Biochemist: This site on a START domain-containing protein from Rhodobacterales mixes acidic and basic side chains with a few nonpolar ones. How does a binder suit a surface where pairing with one charge can bring it close to another?

The target is: MPKEPKAVGDILKDKKMTAAYMDYCKRRFCLNEFMFTQNKGNAESLWTRYMDQKKGKEPVNITSKTYKAAKELADQNNFADGGWKKIIETGKKEVISMLNKDVMGFTGSDEYKKYVAENGMGDPKKAAKLLGITDVKKLKEVMVNIAVDDKKTGEKLWKELMKKEKIIEDYKAISSSLKKASLV

The starting minibinder is: SQKELNEIRISIAEAKIELYTKELEFAKERQAGASGGSSSEKNQKAIDSAKQLIAEKKQQIKELKQ

Predicted starting complex, target first:
């Protein structure tokens, strides 16, 4: 299982983690910023979609300095200028810096916790032992549903797991273990 | 056992409120740094979304304590 990311660059190393991060960005209304940083399109397409603060389809948070430099060339209809490479690189760096500040928000989110639960909890056998559970697959299902907690399915699966595994009725110890695993 | 499950769900909801409160504060910082325009509108949506998530979790806790 990949280590906990500290920056967007760490997230990009794992396609499943990237997908979870995109879900997070969509909920946080910054998916357009992430997509801008990953878009390898030409200057005109990037200007038209992301950088034009007045007419842009999905405008991104870039500094006034970067916007003015881009606008000067765009107003001249000059998308062939060699200066676009630096302007775009600078804009992407500005947006990545902003996104990096929120990566700890991602690692605390339901989207990340779902990714961790679905792709392993570092050591699923160890987690199962701490919780007194012998069915590691069922444990993953319970932890995913509890972590997102917007569905009654987690409650039903938990009751079924408790019956089948004959787990001791100390829910406070179980709840504490779930919190320690960062899956709640 | 229903009481025990409710305690777990309350603990999860409380942790989510803490998380969404941090998301709200970060969204407010993003909006304060914006120069205006359509980026400010998007940041306001992020603020409103975090507030709604917090309110939903507070209501969930209230119902679980009944």
């Amino acid at each position: 299982m990949p280590k906990e990311p500290k920056a967007v660059g760490d997230i990009l190393k794992d396609k499943k983690m990237t997908a979870a991060y995109m879900d997070y960005c969509k909920r946080r209304f910054c998916l357009n910023e992430f997509m801008f940083t990953q878009n390898k399109g030409n200057a005109e397409s990037l200007w038209t979609r992301y950088m034009d603060q007045k007419k842009g389809k999905e405008p991104v948070n870039i500094t006034s300095k970067t916007y003015k430099a881009a606008k000067e060339l765009a107003d001249q209809n000059n998308f062939a200028d060699g200066g676009w490479k630096k302007i775009i690189e600078t804009g992407k760096k500005e947006v990545i810096s902003m996104l990096n500040k929120d990566v700890m928000g991602f690692t605390g989110s339901d989207e990340y916790k779902k990714y961790v639960a679905e792709n392993g909890m570092g050591d699923p056998k160890k987690a199962a032992k701490l919780l007194g559970i012998t069915d590691v697959k069922k444990l993953k299902e319970v932890m995913v549903n509890i972590a997102v907690d917007d569905k009654k399915t987690g409650e039903k699966l938990w009751k079924e797991l408790m019956k089948k595994e004959k787990i001791i009725e100390d829910y406070k110890a179980i709840s504490s273990s779930l919190k320690k695993a960062s899956l709640v | 056992s229903q009481k025990e499950l409710n305690e777990i769900r309350i603990s999860i909801a409380e942790a989510k409120i803490e998380l969404y409160t941090k998301e709200l504060e970060f969204a407010k910082e993003r909006q304060a740094g914006a120069s205006g325009g359509s980026s400010s509108e998007k940041n306001q949506k992020a603020i409103d979304s975090a507030k709604q998530l917090i309110a939903e979790k507070k209501q969930q806790i209230k119902e679980l304590k009944q």

Structural biologist: We can compare candidates, each against the best design so far, its parent. All structures and binding outcomes here are computed predictions, with no experimental measurement behind them.

Biochemist: Binder S38, in helix 2, rests against target P59. What does S38→E do?

Structural biologist: The ranking hardly moves, so the parent stays. E38 only grazes target Q53, and its charge apparently finds no useful partner.

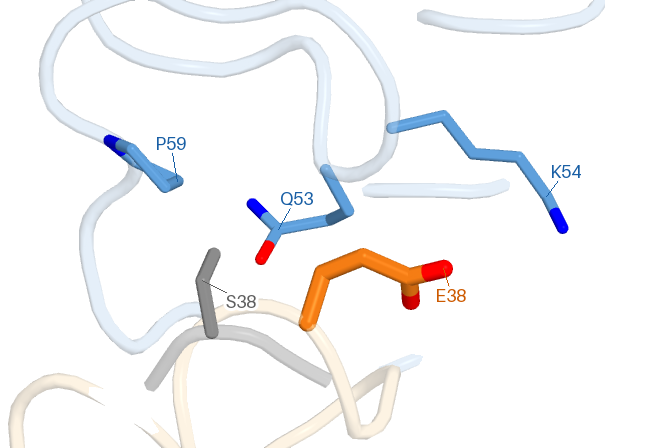
S38→E is shown with the old side chain in gray, the new one in orange, and target Q53, K54 and P59 in blue. Only one of the repeated predictions is pictured each time, with dashes for its possible hydrogen bonds; the description keeps to bonds found in a majority of the models.

Biochemist: Binder Y20, in helix 1, just brushes target R27 and D110. How about Y20→L?

Structural biologist: That candidate ranks far lower and cannot be placed reliably on the target. Such light contacts don't explain the loss; the ring may support the binder's own fold.

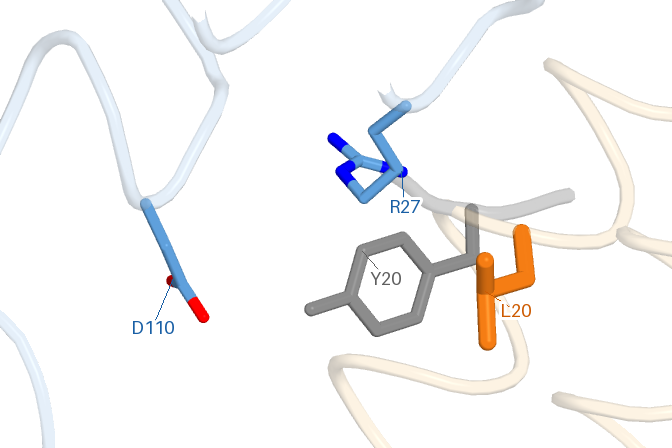
Y20→L is shown with target R27 and D110.

Biochemist: Suppose Y20→G comes with E23→D. Binder E23 forms a salt bridge with target R27 and lies against R28, which its backbone also hydrogen-bonds.

Structural biologist: The calculation strongly disfavors the pair, leaving the binding geometry uncertain. Glycine may loosen the helix, and the shorter aspartate may reach R27 poorly, but their effects can't be separated.

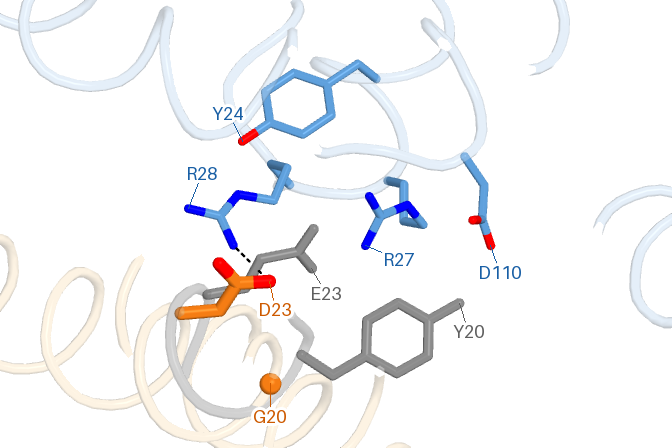
Y20→G and E23→D are shown with target Y24, R27, R28 and D110.

Biochemist: Binder K16 pairs with target D110 and hydrogen-bonds to the backbone of V148. What happens with K16→L?

Structural biologist: Predicted affinity is far lower, and no dependable pose emerges. Leucine can make neither polar interaction, which probably accounts for the drop.

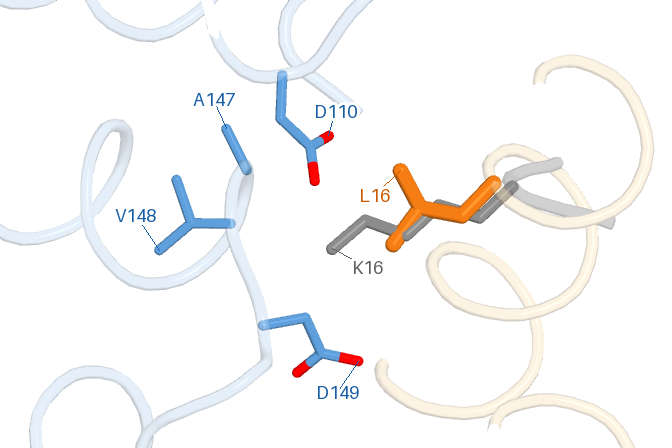
K16→L is overlaid on the parent's pose beside target D110 and V148.

Biochemist: And S1→D with I12→F? Binder S1 has no lasting target contact, while I12 skims target D149.

Structural biologist: The candidate comes out about level, and neither mutation is kept. F12 settles against D149, but an aromatic ring presumably gains little beside a carboxylate.

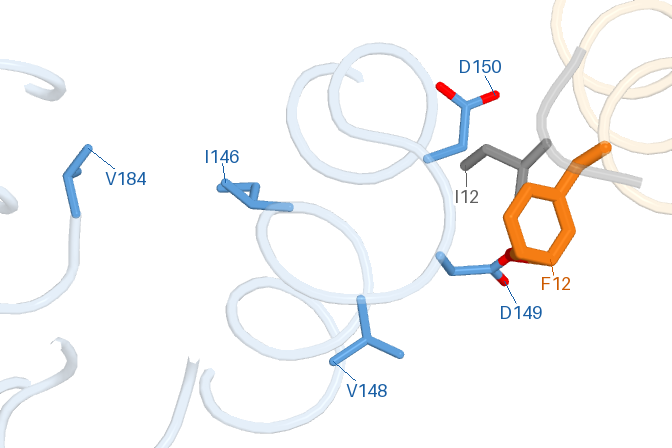
I12→F is shown with target I146, V148 and D149.

Biochemist: Binder R30 touches target M98 and hydrogen-bonds to the backbone of R28, close to that residue's positive charge. What about R30→P?

Structural biologist: It falls far behind in the prediction, with no trustworthy placement. Proline lacks a backbone amide hydrogen and probably disrupts helix 1.

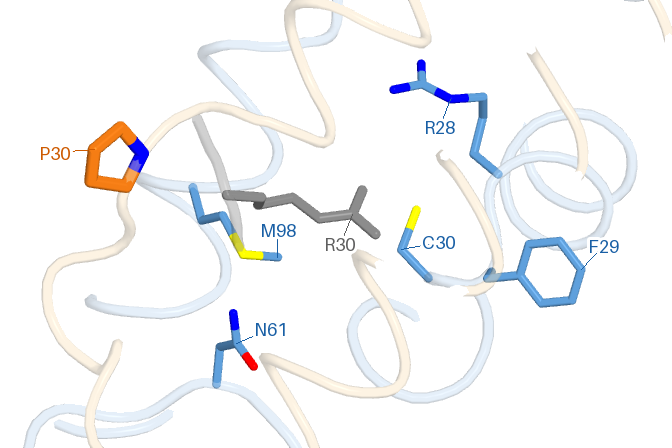
R30→P is overlaid on the parent's pose near target R28, N61 and M98.

Biochemist: S35, in the binder's loop, has no steady partner on the target. How does S35→V fare?

Structural biologist: It ranks higher and becomes the parent. V35 nestles against target Q53, T63, S64 and Y67, suggesting that a small nonpolar branch fills unused space. Binder R30 also gains a salt bridge with target E33.

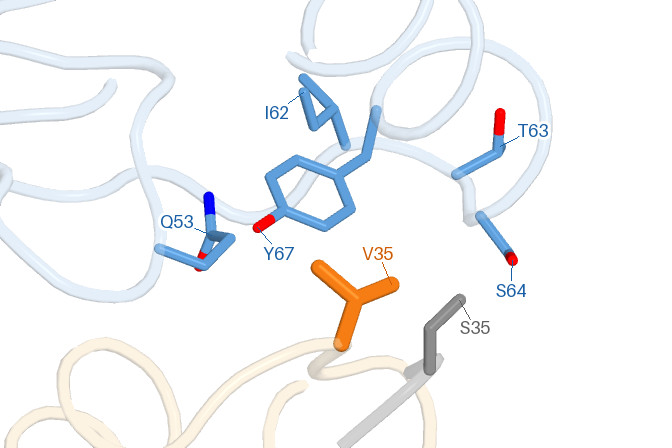
S35→V is shown with target Q53, T63, S64 and Y67.

Biochemist: Besides that bridge, binder R30 now hydrogen-bonds with target R28, F29 and N61, and still touches M98. What does R30→L do?

Structural biologist: The modelled interaction gets much stronger, and the mutation is carried forward. L30 lies against target N61 and M98, while binder S38 and S39 add contacts with target Q53. Relieving repulsion from R28 with a helix-friendly, nonpolar residue plausibly outweighs the lost polar bonds.

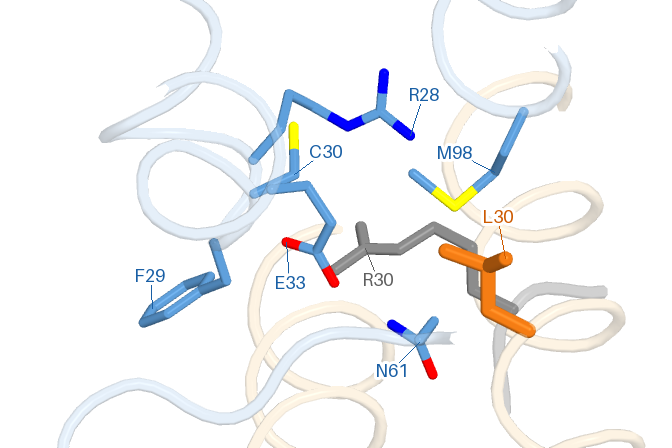
R30→L is shown with target R28, E33, N61 and M98.

Biochemist: In this parent, binder V35 contacts target Q53, S64 and Y67. What about V35→F?

Structural biologist: That ranks far lower. F35 keeps Q53 and S64 but loses Y67, and binder L30 and S38 lose contacts with target N61 and Q53, respectively. The ring seems too bulky for the loop to sit as before.

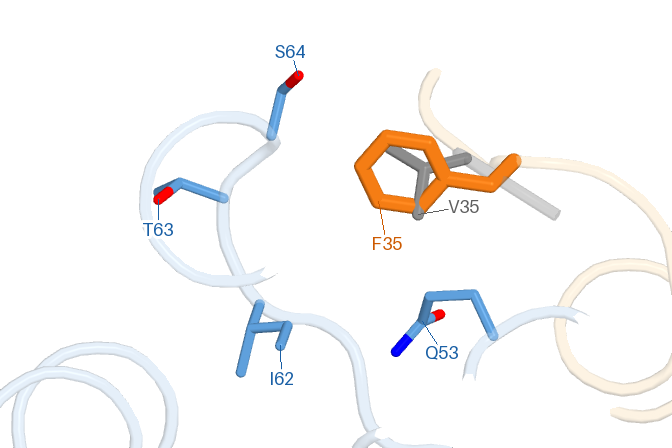
V35→F is shown near target Q53, T63 and S64, with the parent overlaid on the candidate's pose.

Biochemist: Take F26→R with G37→Q. Binder F26 leans on target M98 and D102, and G37 scarcely reaches target Q53.

Structural biologist: Together they come out ahead in the prediction, giving a new parent. R26 forms a salt bridge with D102, hydrogen-bonds to the M98 backbone and lies along target K101 despite their like charges. Q37 still only grazes Q53. Binder L19 gains target G105, while binder E23 loses a salt bridge with target R28, and binder L30 leaves M98. The new charge pair may drive the gain, but neither mutation is examined alone.

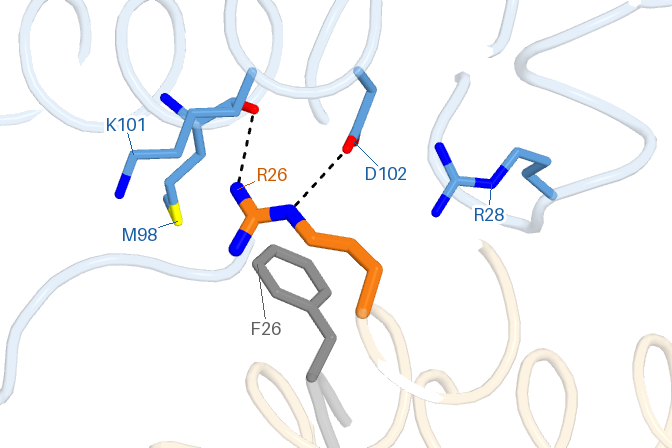
F26→R is shown with target M98, K101 and D102.

Biochemist: What of L30→R with L53→K? Binder L30 now rests on target N61, and L53 lightly touches target R27.

Structural biologist: Predicted affinity is lower, so both leucines stay. R30 reaches target M98 and pairs with D102, and K53 lies against R27, but binder S38 and S39 lose contacts with target Q53. Positive charge near target R27 or R28 may be the cost, and either mutation could be responsible.

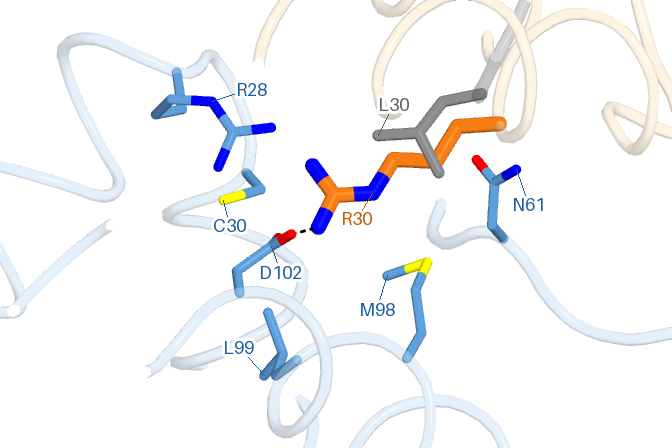
L30→R is shown with target R28, N61, M98 and D102.

Biochemist: Binder E23 still pairs with target R27 and leans on R28. How does E23→G compare?

Structural biologist: The modelled interaction gets much weaker, and the binder's position becomes uncertain. Losing the salt bridge and making the helix more flexible probably both contribute.

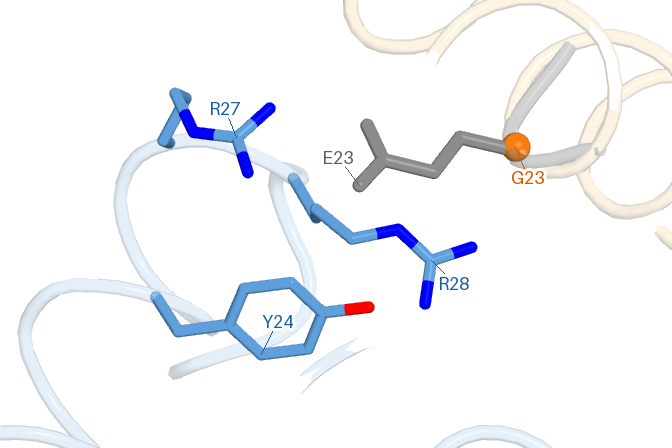
E23→G is overlaid on the parent's pose beside target Y24, R27 and R28.

Biochemist: And V35→T, where the valine sits against target Q53, S64 and Y67?

Structural biologist: The calculation disfavors it. T35 keeps only S64, binder L30 trades target N61 for M98, and binder S38 and S39 lose backbone hydrogen bonds to Q53. Threonine is shaped much like valine, so nonpolar character seems to matter as well as size.

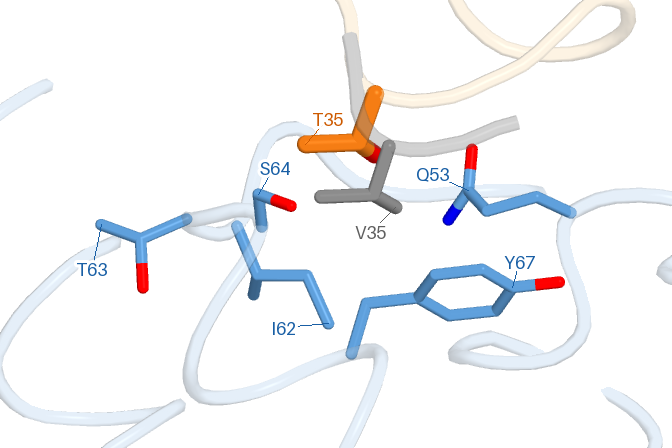
V35→T is shown with target Q53, S64 and Y67.

Biochemist: Binder K42, in helix 2, pairs with target E33, lies across F29 and P59, and hydrogen-bonds to the F29 backbone. What does K42→A do?

Structural biologist: It ranks far below the parent, without a reliable pose. Alanine removes both the charge and the long hydrocarbon stem, which likely anchor this helix.

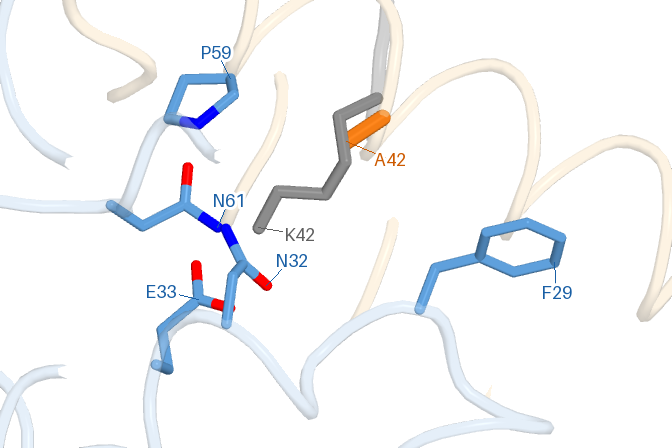
K42→A is overlaid on the parent's pose near target F29, E33 and P59.

Biochemist: Binder E4 forms a salt bridge with target K163 but sits near the like-charged E160. What about E4→Y?

Structural biologist: Predicted affinity is essentially unchanged, and the parent stays. Y4 makes no persistent contact, so perhaps the lost attraction and lost repulsion cancel.

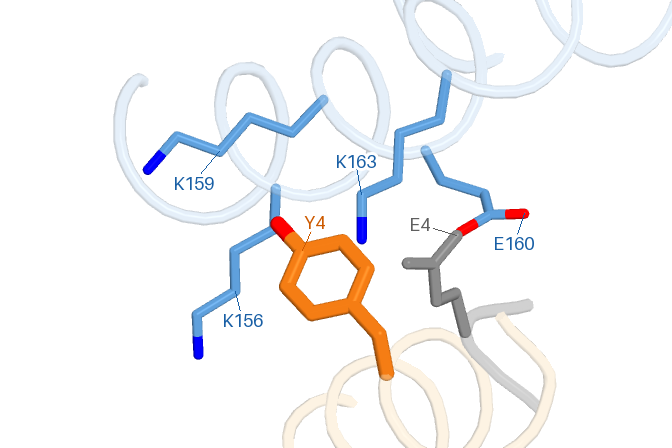
E4→Y is shown with target E160 and K163.

Biochemist: Which design ranks highest overall?

Structural biologist: The one carrying F26→R, R30→L, S35→V and G37→Q, which ranks far above the start and has a confidently predicted interface.

Its sequence is: SQKELNEIRISIAEAKIELYTKELERAKELQAGAVGQSSSEKNQKAIDSAKQLIAEKKQQIKELKQ

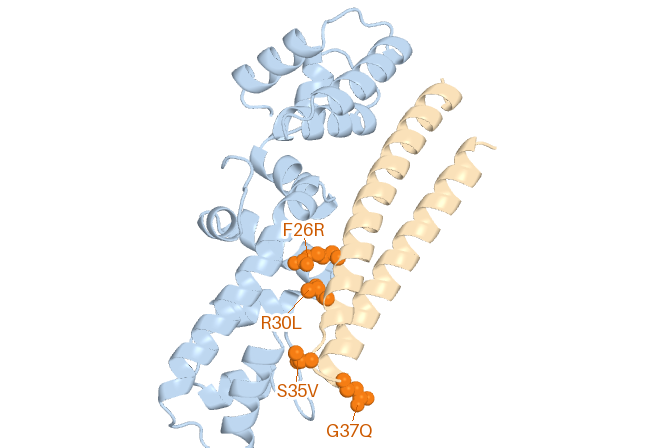
The final complex has the target in pale blue and the binder in pale orange, with side chains that differ from the start as orange spheres.

Biochemist: So what does this target want from a binder?

Structural biologist: The predictions favor long, complementary charged side chains: binder K16 for target D110, binder E23 for target R27, and binder K42 for target E33, with helix 2 covering target F29. Binder R26 opposite target D102 fits that pattern, though its benefit is seen only alongside Q37.

They also favor leucine at binder position 30, beside target N61, and a compact nonpolar valine at 35, against target Q53, S64 and Y67. Binder Y20 is best retained despite its sparse contacts. They disfavor stripping the charged anchors, proline or arginine at 30, and a bulky or polar side chain at 35.